# Nanobody design review: a KilA-N domain target

The target is a KilA-N domain-containing protein from Alteromonadales.

Target sequence: MTKEITLKINGTEKTFQSTKDGYFCLDEIWEDFDLKASQHPTEWLAETGNRPVESGDVFDLSEFDCGIWATKKLALMYAGWVDVEFFMTVIDAFEALAHGDTEKASQLAVNHT

Starting nanobody, numbered sequentially rather than by an antibody scheme: QVQLVESGGGLVQPGGSLRLSCAASGFTFENYDMYWVRQPPGKGLEWVSGISSDGDPKIYADSVEGRFTIIRDNDKKMVYLQMTSLKTEDTAVYYCAKGPDRRNGNKLQYEGQGTQVTVSS

Predicted starting complex, target first:
Amino acid sequence: MTKEITLKINGTEKTFQSTKDGYFCLDEIWEDFDLKASQHPTEWLAETGNRPVESGDVFDLSEFDCGIWATKKLALMYAGWVDVEFFMTVIDAFEALAHGDTEKASQLAVNHT
Amino acid sequence: QVQLVESGGGLVQPGGSLRLSCAASGFTFENYDMYWVRQPPGKGLEWVSGISSDGDPKIYADSVEGRFTIIRDNDKKMVYLQMTSLKTEDTAVYYCAKGPDRRNGNKLQYEGQGTQVTVSS
């Protein structure tokens, strides 16, 4: 089942489609936002010690010139690595969820009215 | 000492079907993504398909999407490639590969001799 991801990098918002199995091409993201060479997905993976590849969340096909493919979660992490304002948006969403979990009873009552 | 043994290749007509097998040993198979790559005559390696360690997420090269299916059996430590609607362009030696770990510089690991698939009329 294909998925969508909407990213905001350098003030520009763009939407990308996944494969049927939910993988996004990080090279496509890098190209479409016209990002710097230092922001290429291979540089991101090098800085992580390749943990996303070892965890199975990323297929690194760069040796075949087929790009680097990531789950939605890891595509969000890559975008956050590229753009600190997007990273803060992800962190803010996480904090809201954690805060909502602490206040779950109150929030569930509102949602069911 | 990773070992990968490919089999199931052969001669098939265009439009035909074939299933390749890869027997894996020497590593904790269920912890690694597995891949199929191929080498057409006179060309370098091409990636074909990948399957995550838990078997659900799969990825295919555009040229084989809809025609090939990657399958794994963690109990038997086997990877398969079910090929249908074969084309002459699919002629190649097919290899299975283990996903990377830190000791291999994050590259796919190939250990087998491959299995020849020939698609011709």

Nothing here rests on binding measurements; every structure and outcome is a prediction.

## 1. Y35M

This candidate replaces a framework tyrosine just after CDR1 with flexible, nonpolar methionine. The starting nanobody has no reliable placement on the target, so Y35 has no assignable partners.

The Y35M change is predicted to be about neutral for binding. The placement remains uncertain, which leaves open whether the ring matters in a docked complex. The starting design remains the current lead.

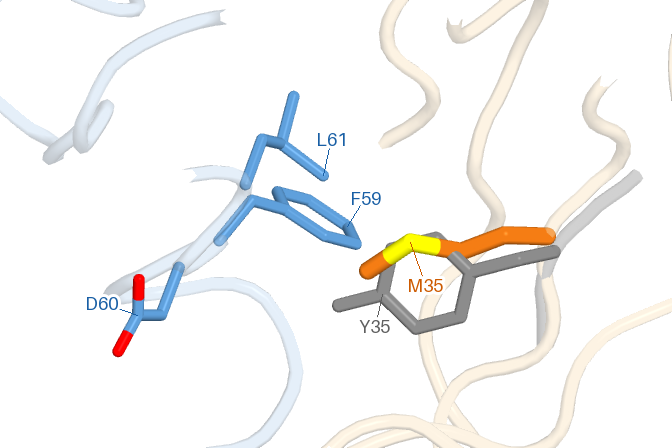
Y35M with target F59, D60 and L61, showing the old side chain in gray, the new one in orange and the target residues in blue. The close-ups each come from a single predicted structure, whose polar contacts are dashed; the description keeps to bonds found in a majority of the models.

## 2. R102K

In CDR3, arginine becomes lysine, keeping the positive charge but giving up the guanidinium group. What R102 touches in the current lead is unresolved.

The R102K variant is expected to bind about as well as the current lead. It also lacks a dependable pose, so exchanging one long cation for another appears to settle nothing. The swap is not kept.

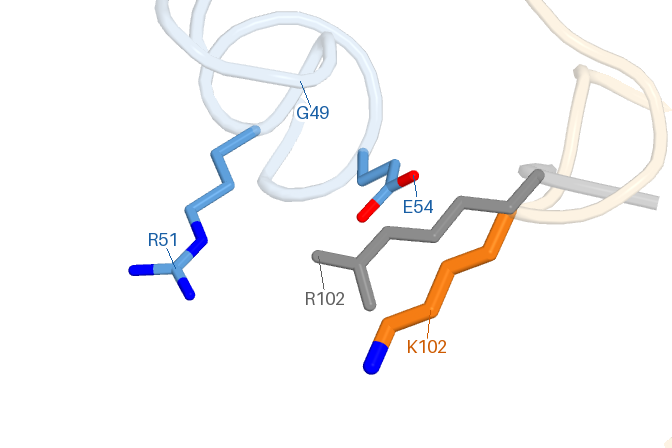
R102K with target G49, R51 and E54.

## 3. Y110F

This swap removes the hydroxyl from Y110 at the end of CDR3, another residue whose contacts cannot be assigned.

With Y110F, the binder is predicted to engage the target much as before. No trustworthy complex emerges to show what the hydroxyl contributes, and tyrosine stays.

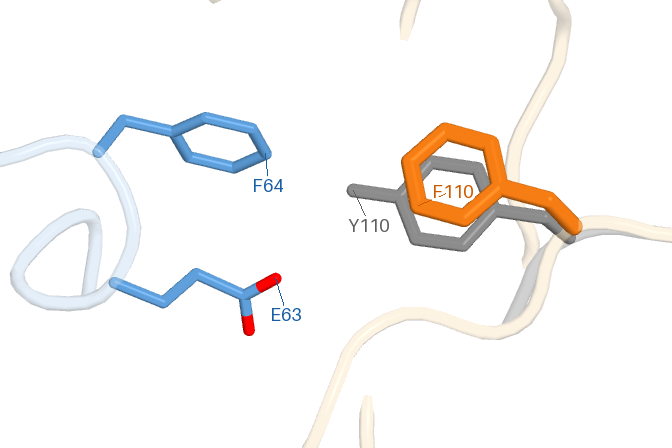
Y110F with target E63 and F64.

## 4. K58F

At the end of CDR2, a charged lysine with no established target partner gives way to a hydrophobic ring.

The modelled interface after K58F is plausibly less stable. The binder still has no clear position on the target, so contacts cannot explain the decline. The swap is dropped.

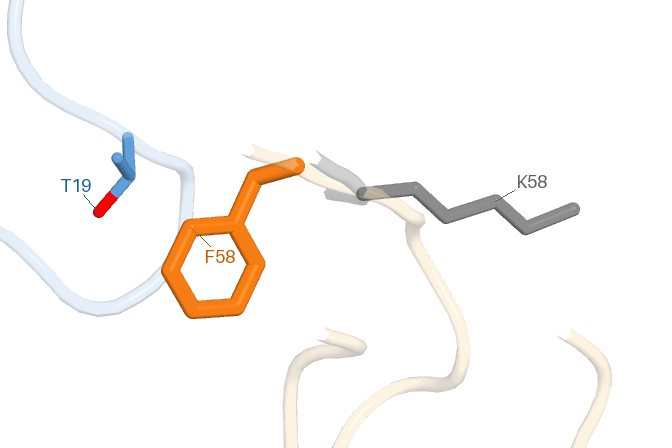
K58F with target T19, the old binder laid onto the new pose.

## 5. K58Y

The same lysine, its contacts still undefined, becomes tyrosine, an aromatic residue with a polar tip.

The K58Y change hurts predicted binding, and the docking stays unresolved. Both rings fare worse than lysine, which suggests that a large aromatic side chain is poorly suited here, with or without a hydroxyl. K58 stays.

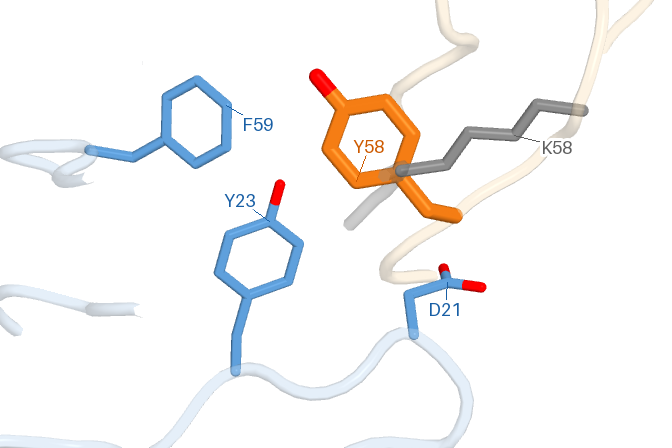
K58Y with target D21, Y23 and F59.

## 6. G50F

This candidate puts phenylalanine on the strand leading into CDR2, where G50 has no side chain and no known target contact.

The G50F variant is expected to bind less tightly than the current lead. The ring may crowd neighbouring binder residues, though without a credible complex that is conjecture. The starting design is retained.

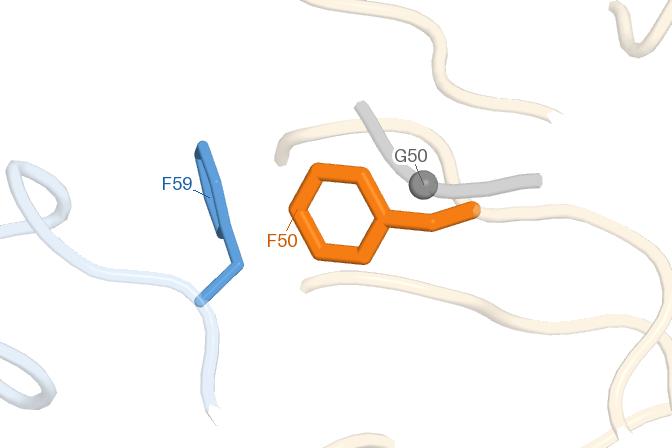
G50F with target F59.

## 7. D33T

In CDR1, negatively charged aspartate becomes threonine, which is similarly small but neutral and branched. The partners of D33 are undetermined.

With D33T, the binder is predicted to bind the target more readily. It now takes a defined pose, in which T33 rests against target F59 and forms a main-chain hydrogen bond with the backbone of target E54.

A likely reason is that aspartate is unwelcome between an acidic residue and a nonpolar ring. Threonine removes the charge and offers a methyl group for packing, which may let the backbones approach. This candidate becomes the current lead.

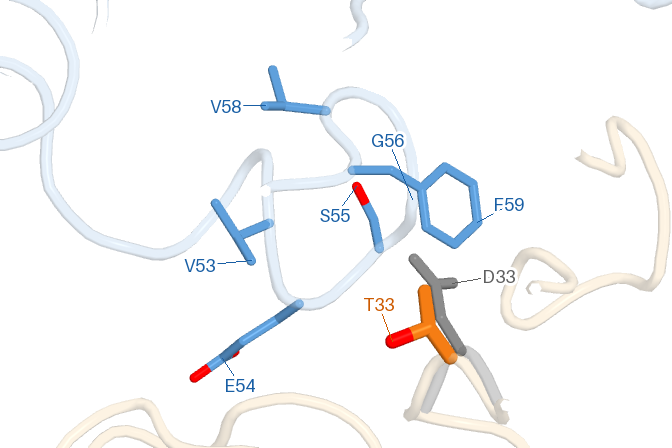
D33T with target V53, E54, S55, G56, V58 and F59.

## 8. K58H

In the current lead, K58 only grazes target D21 and Y23. The swap introduces histidine, a compact, polar and mostly uncharged ring.

The computed interface after K58H is plausibly as stable as before. H58 brushes the same residues, along with target F59. The position appears peripheral, and lysine's charge seems to gain little from the nearby target D21. The earlier, larger rings were tried before D33T, so they are not directly comparable. The swap is not carried forward.

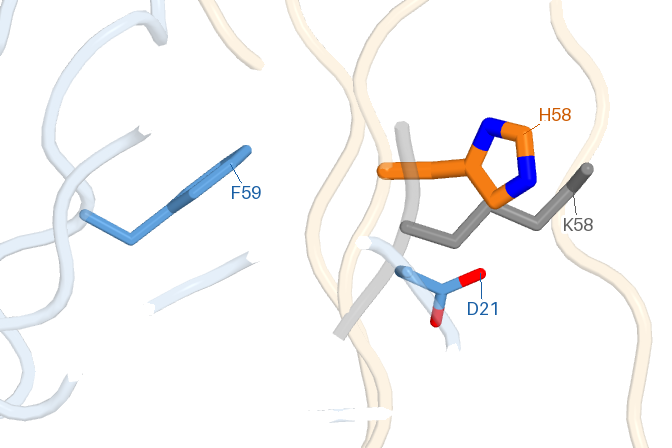
K58H with target D21 and F59.

## 9. R102G

R102 in CDR3 lies against target N50 and makes a backbone hydrogen bond to target E54. Glycine removes its entire side chain.

The R102G change helps predicted binding. G102 only skims target N50 and E54, and binder N106 also loses its packing against N50. Meanwhile, binder T33 and S53 both settle against target S55.

The long, charged arginine may have held the binder in a less favorable position, with its removal letting CDR1 and CDR2 sit closer. The neutral result for lysine, also long and charged, is compatible with that reading. The current lead now carries D33T and R102G.

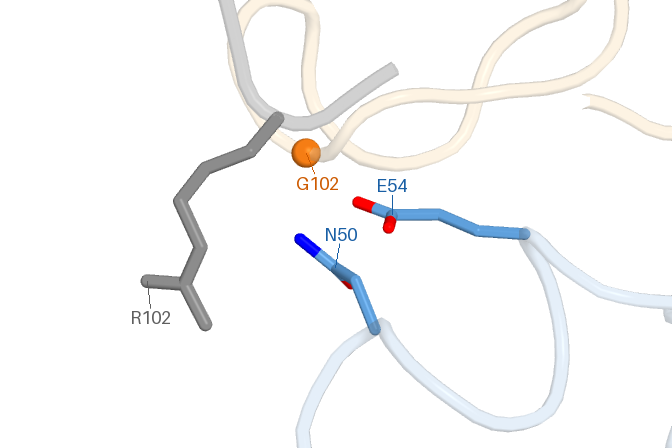
R102G with target N50 and E54.

## 10. T33Y

T33 holds the backbone hydrogen bond with target E54 and contacts target S55 and F59. This candidate substitutes the much larger tyrosine.

The T33Y variant is expected to bind far less tightly than the current lead. The defined pose disappears altogether. A site where backbones meet probably has no room for the ring. Together with the aspartate result, this points to a need for a side chain that is both small and uncharged. T33 stays.

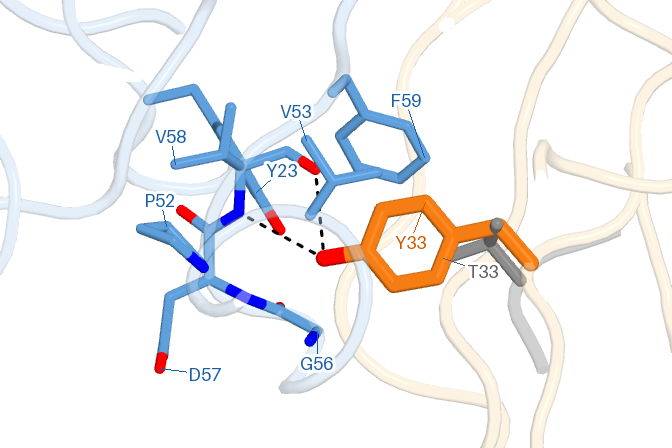
T33Y with target Y23, P52, V53, G56, D57, V58 and F59.

## 11. D101K

D101 in CDR3 makes only glancing contact with target N50 and E54. Lysine reverses its charge and lengthens its reach.

With D101K, the binder is predicted to bind the target less readily. K101 does lie against target E54, and binder L108 gains a backbone hydrogen bond to target E63. However, the backbone bonds from binder T33 to target E54 and from binder S53 to target S55 are lost, as is T33's packing against S55.

An attractive charge pairing thus seems to come at the cost of a more valuable backbone alignment. The swap is dropped.

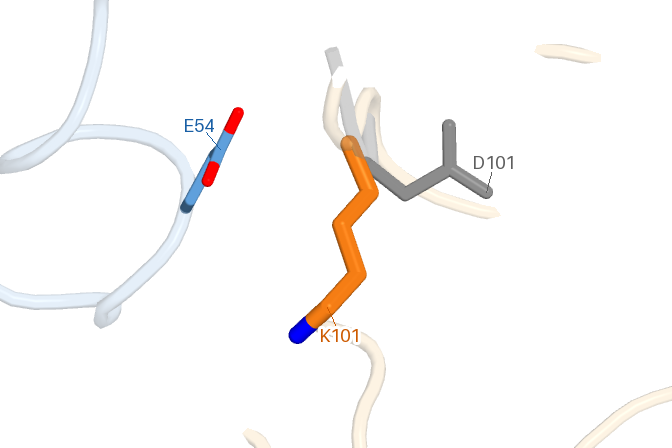
D101K with target E54.

## 12. I59T

Just past CDR2, binder I59 nestles among the aromatic target residues Y23, F59 and W69. Threonine keeps its branching but is shorter and polar.

The modelled interface after I59T is plausibly much less stable, and the binder can no longer be placed reliably. The aromatic cluster probably needs isoleucine's nonpolar bulk, whereas threonine would cover less of it and bring a hydroxyl into a greasy site. I59 is retained.

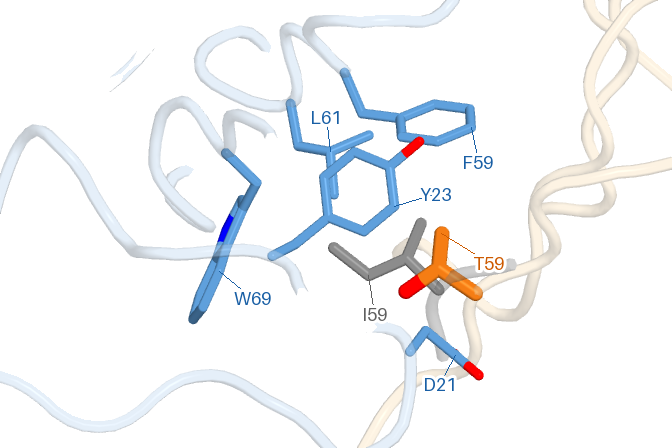
I59T with target D21, Y23, F59, L61 and W69.

## 13. P100T

P100 in CDR3 sits against V53 on a target helix. Threonine removes the proline ring and frees the backbone.

The P100T change hurts predicted binding. T100 finds no consistent partner. Binder S53 gains a hydrogen bond to target S55 but loses its backbone pairing with that residue, while binder T33 loses both its backbone bond to target E54 and its packing against S55.

Proline likely supplies a hydrophobic contact and a loop shape that supports the neighbouring loops, though this swap cannot separate those roles. The current lead is unchanged.

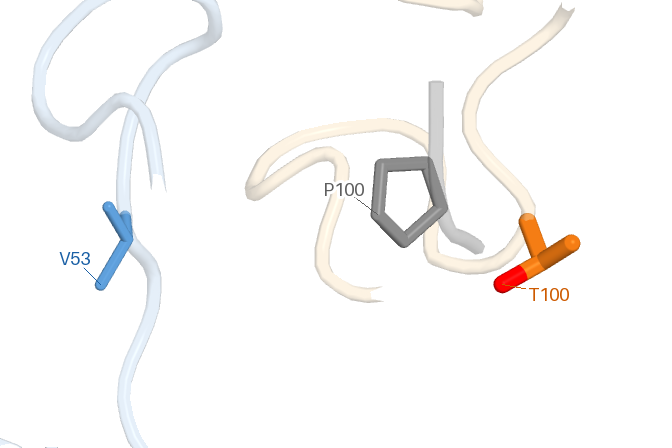
P100T with target V53.

## 14. L108N

Late in CDR3, L108 leans on the ring of F64 in a target loop. Asparagine has a similar size but ends in a polar amide.

The L108N variant is expected to bind less tightly than the current lead. N108 hardly reaches target E63 and F64, and binder T33 and S53 no longer pack against target S55. Binder Y110 gains a hydrogen bond to target E63, and binder D56 is no longer close to the like-charged target D21. Those gains apparently cannot repay the lost packing, and leucine stays.

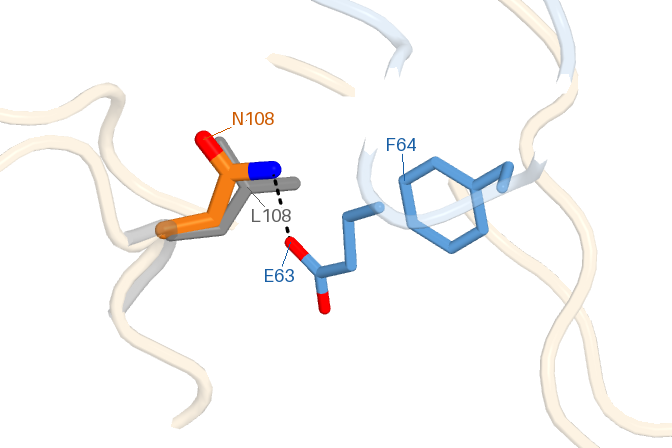
L108N with target E63 and F64.

## 15. P57G

P57 in CDR2 presses against target D21 and Y23, while its neighbour D56 sits near the negative charge of D21. The swap exchanges the most constrained residue for the most flexible.

With P57G, the binder is predicted to bind the target far more readily. G57 makes only light contact with target Y23 and F59. The close approach of binder D56 to target D21 disappears, and binder L108 gains a backbone hydrogen bond to target E63. Packing is lost between binder T33 and target S55, and between binder I59 and target Y23.

Glycine plausibly lets CDR2 relax away from the repulsion. Charge relief also accompanies L108N, and the E63 bond accompanies D101K, so neither ensures a gain. Here they arrive with the F64 packing and the backbone pairing intact, which may be the difference. P57G joins the current lead.

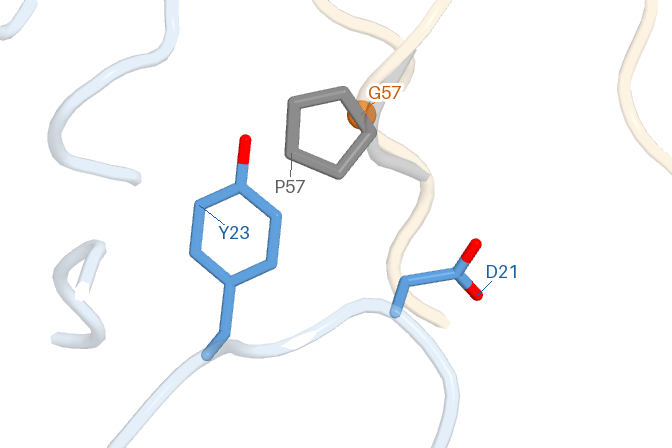
P57G with target D21 and Y23.

## 16. G102Q

G102 has only marginal contact with target N50 and E54. Glutamine restores a fairly long side chain, this time without a charge.

The computed interface after G102Q is plausibly as stable as before. Q102 packs against target N50 and hydrogen-bonds to it, with no evident net benefit. Since glutamine matches glycine, the earlier gain at this position probably comes from removing arginine's charge or bulk rather than from glycine's flexibility. The swap is not kept.

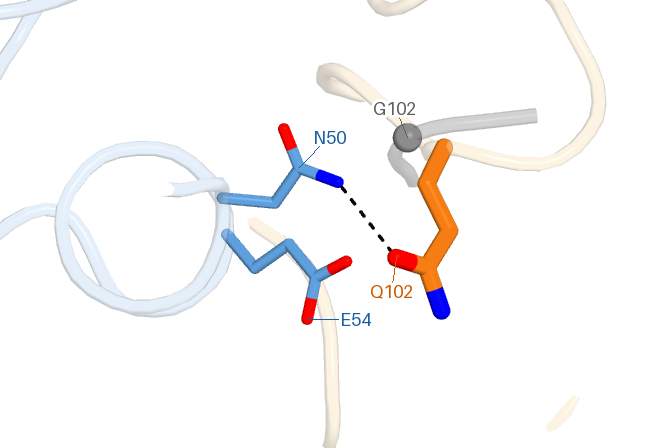
G102Q with target N50 and E54.

## The final design and what the target wants

The best design overall is candidate 15, which combines D33T, P57G and R102G. It is predicted to bind far better than the starting nanobody, through a confidently modelled interface.

Final sequence: QVQLVESGGGLVQPGGSLRLSCAASGFTFENYTMYWVRQPPGKGLEWVSGISSDGDGKIYADSVEGRFTIIRDNDKKMVYLQMTSLKTEDTAVYYCAKGPDGRNGNKLQYEGQGTQVTVSS

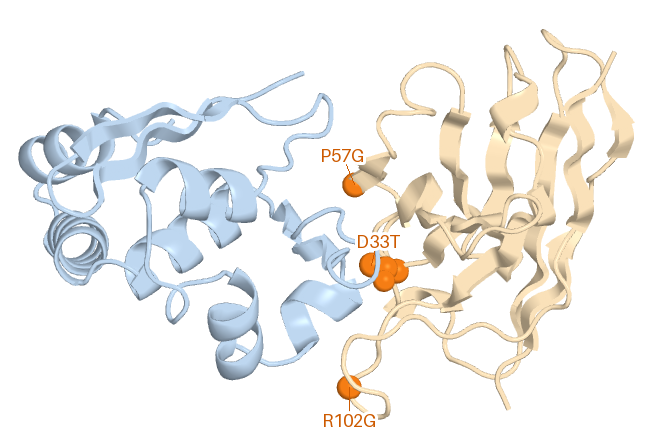
The whole final complex, with the target in pale blue, the binder in pale orange and the side chains that differ from the start as orange spheres.

The predictions favor nonpolar coverage of the target's hydrophobic surface. Binder I59 meets target F59 and W69, L108 meets target F64, and P100 meets target V53; a polar swap at each is unfavorable. The framework extends this coverage, with Y35 on target F59 and L61, V37 on target F64, and W47 on target L61, F64 and C66, although no swap tests these in the docked pose.

They also favor backbone pairing of binder T33 and S53 with target E54 and S55, flanked by binder Y32 on target E54 and binder S52 on target G56. Position 33 does best small and neutral, position 57 as glycine, and position 102 as glycine or glutamine.

The models argue against large rings at binder positions 33, 50 and 58, and suggest keeping acidic side chains clear of target D21. An added charge pair or hydrogen bond is unlikely to pay if it disturbs the backbone pairing or the hydrophobic packing.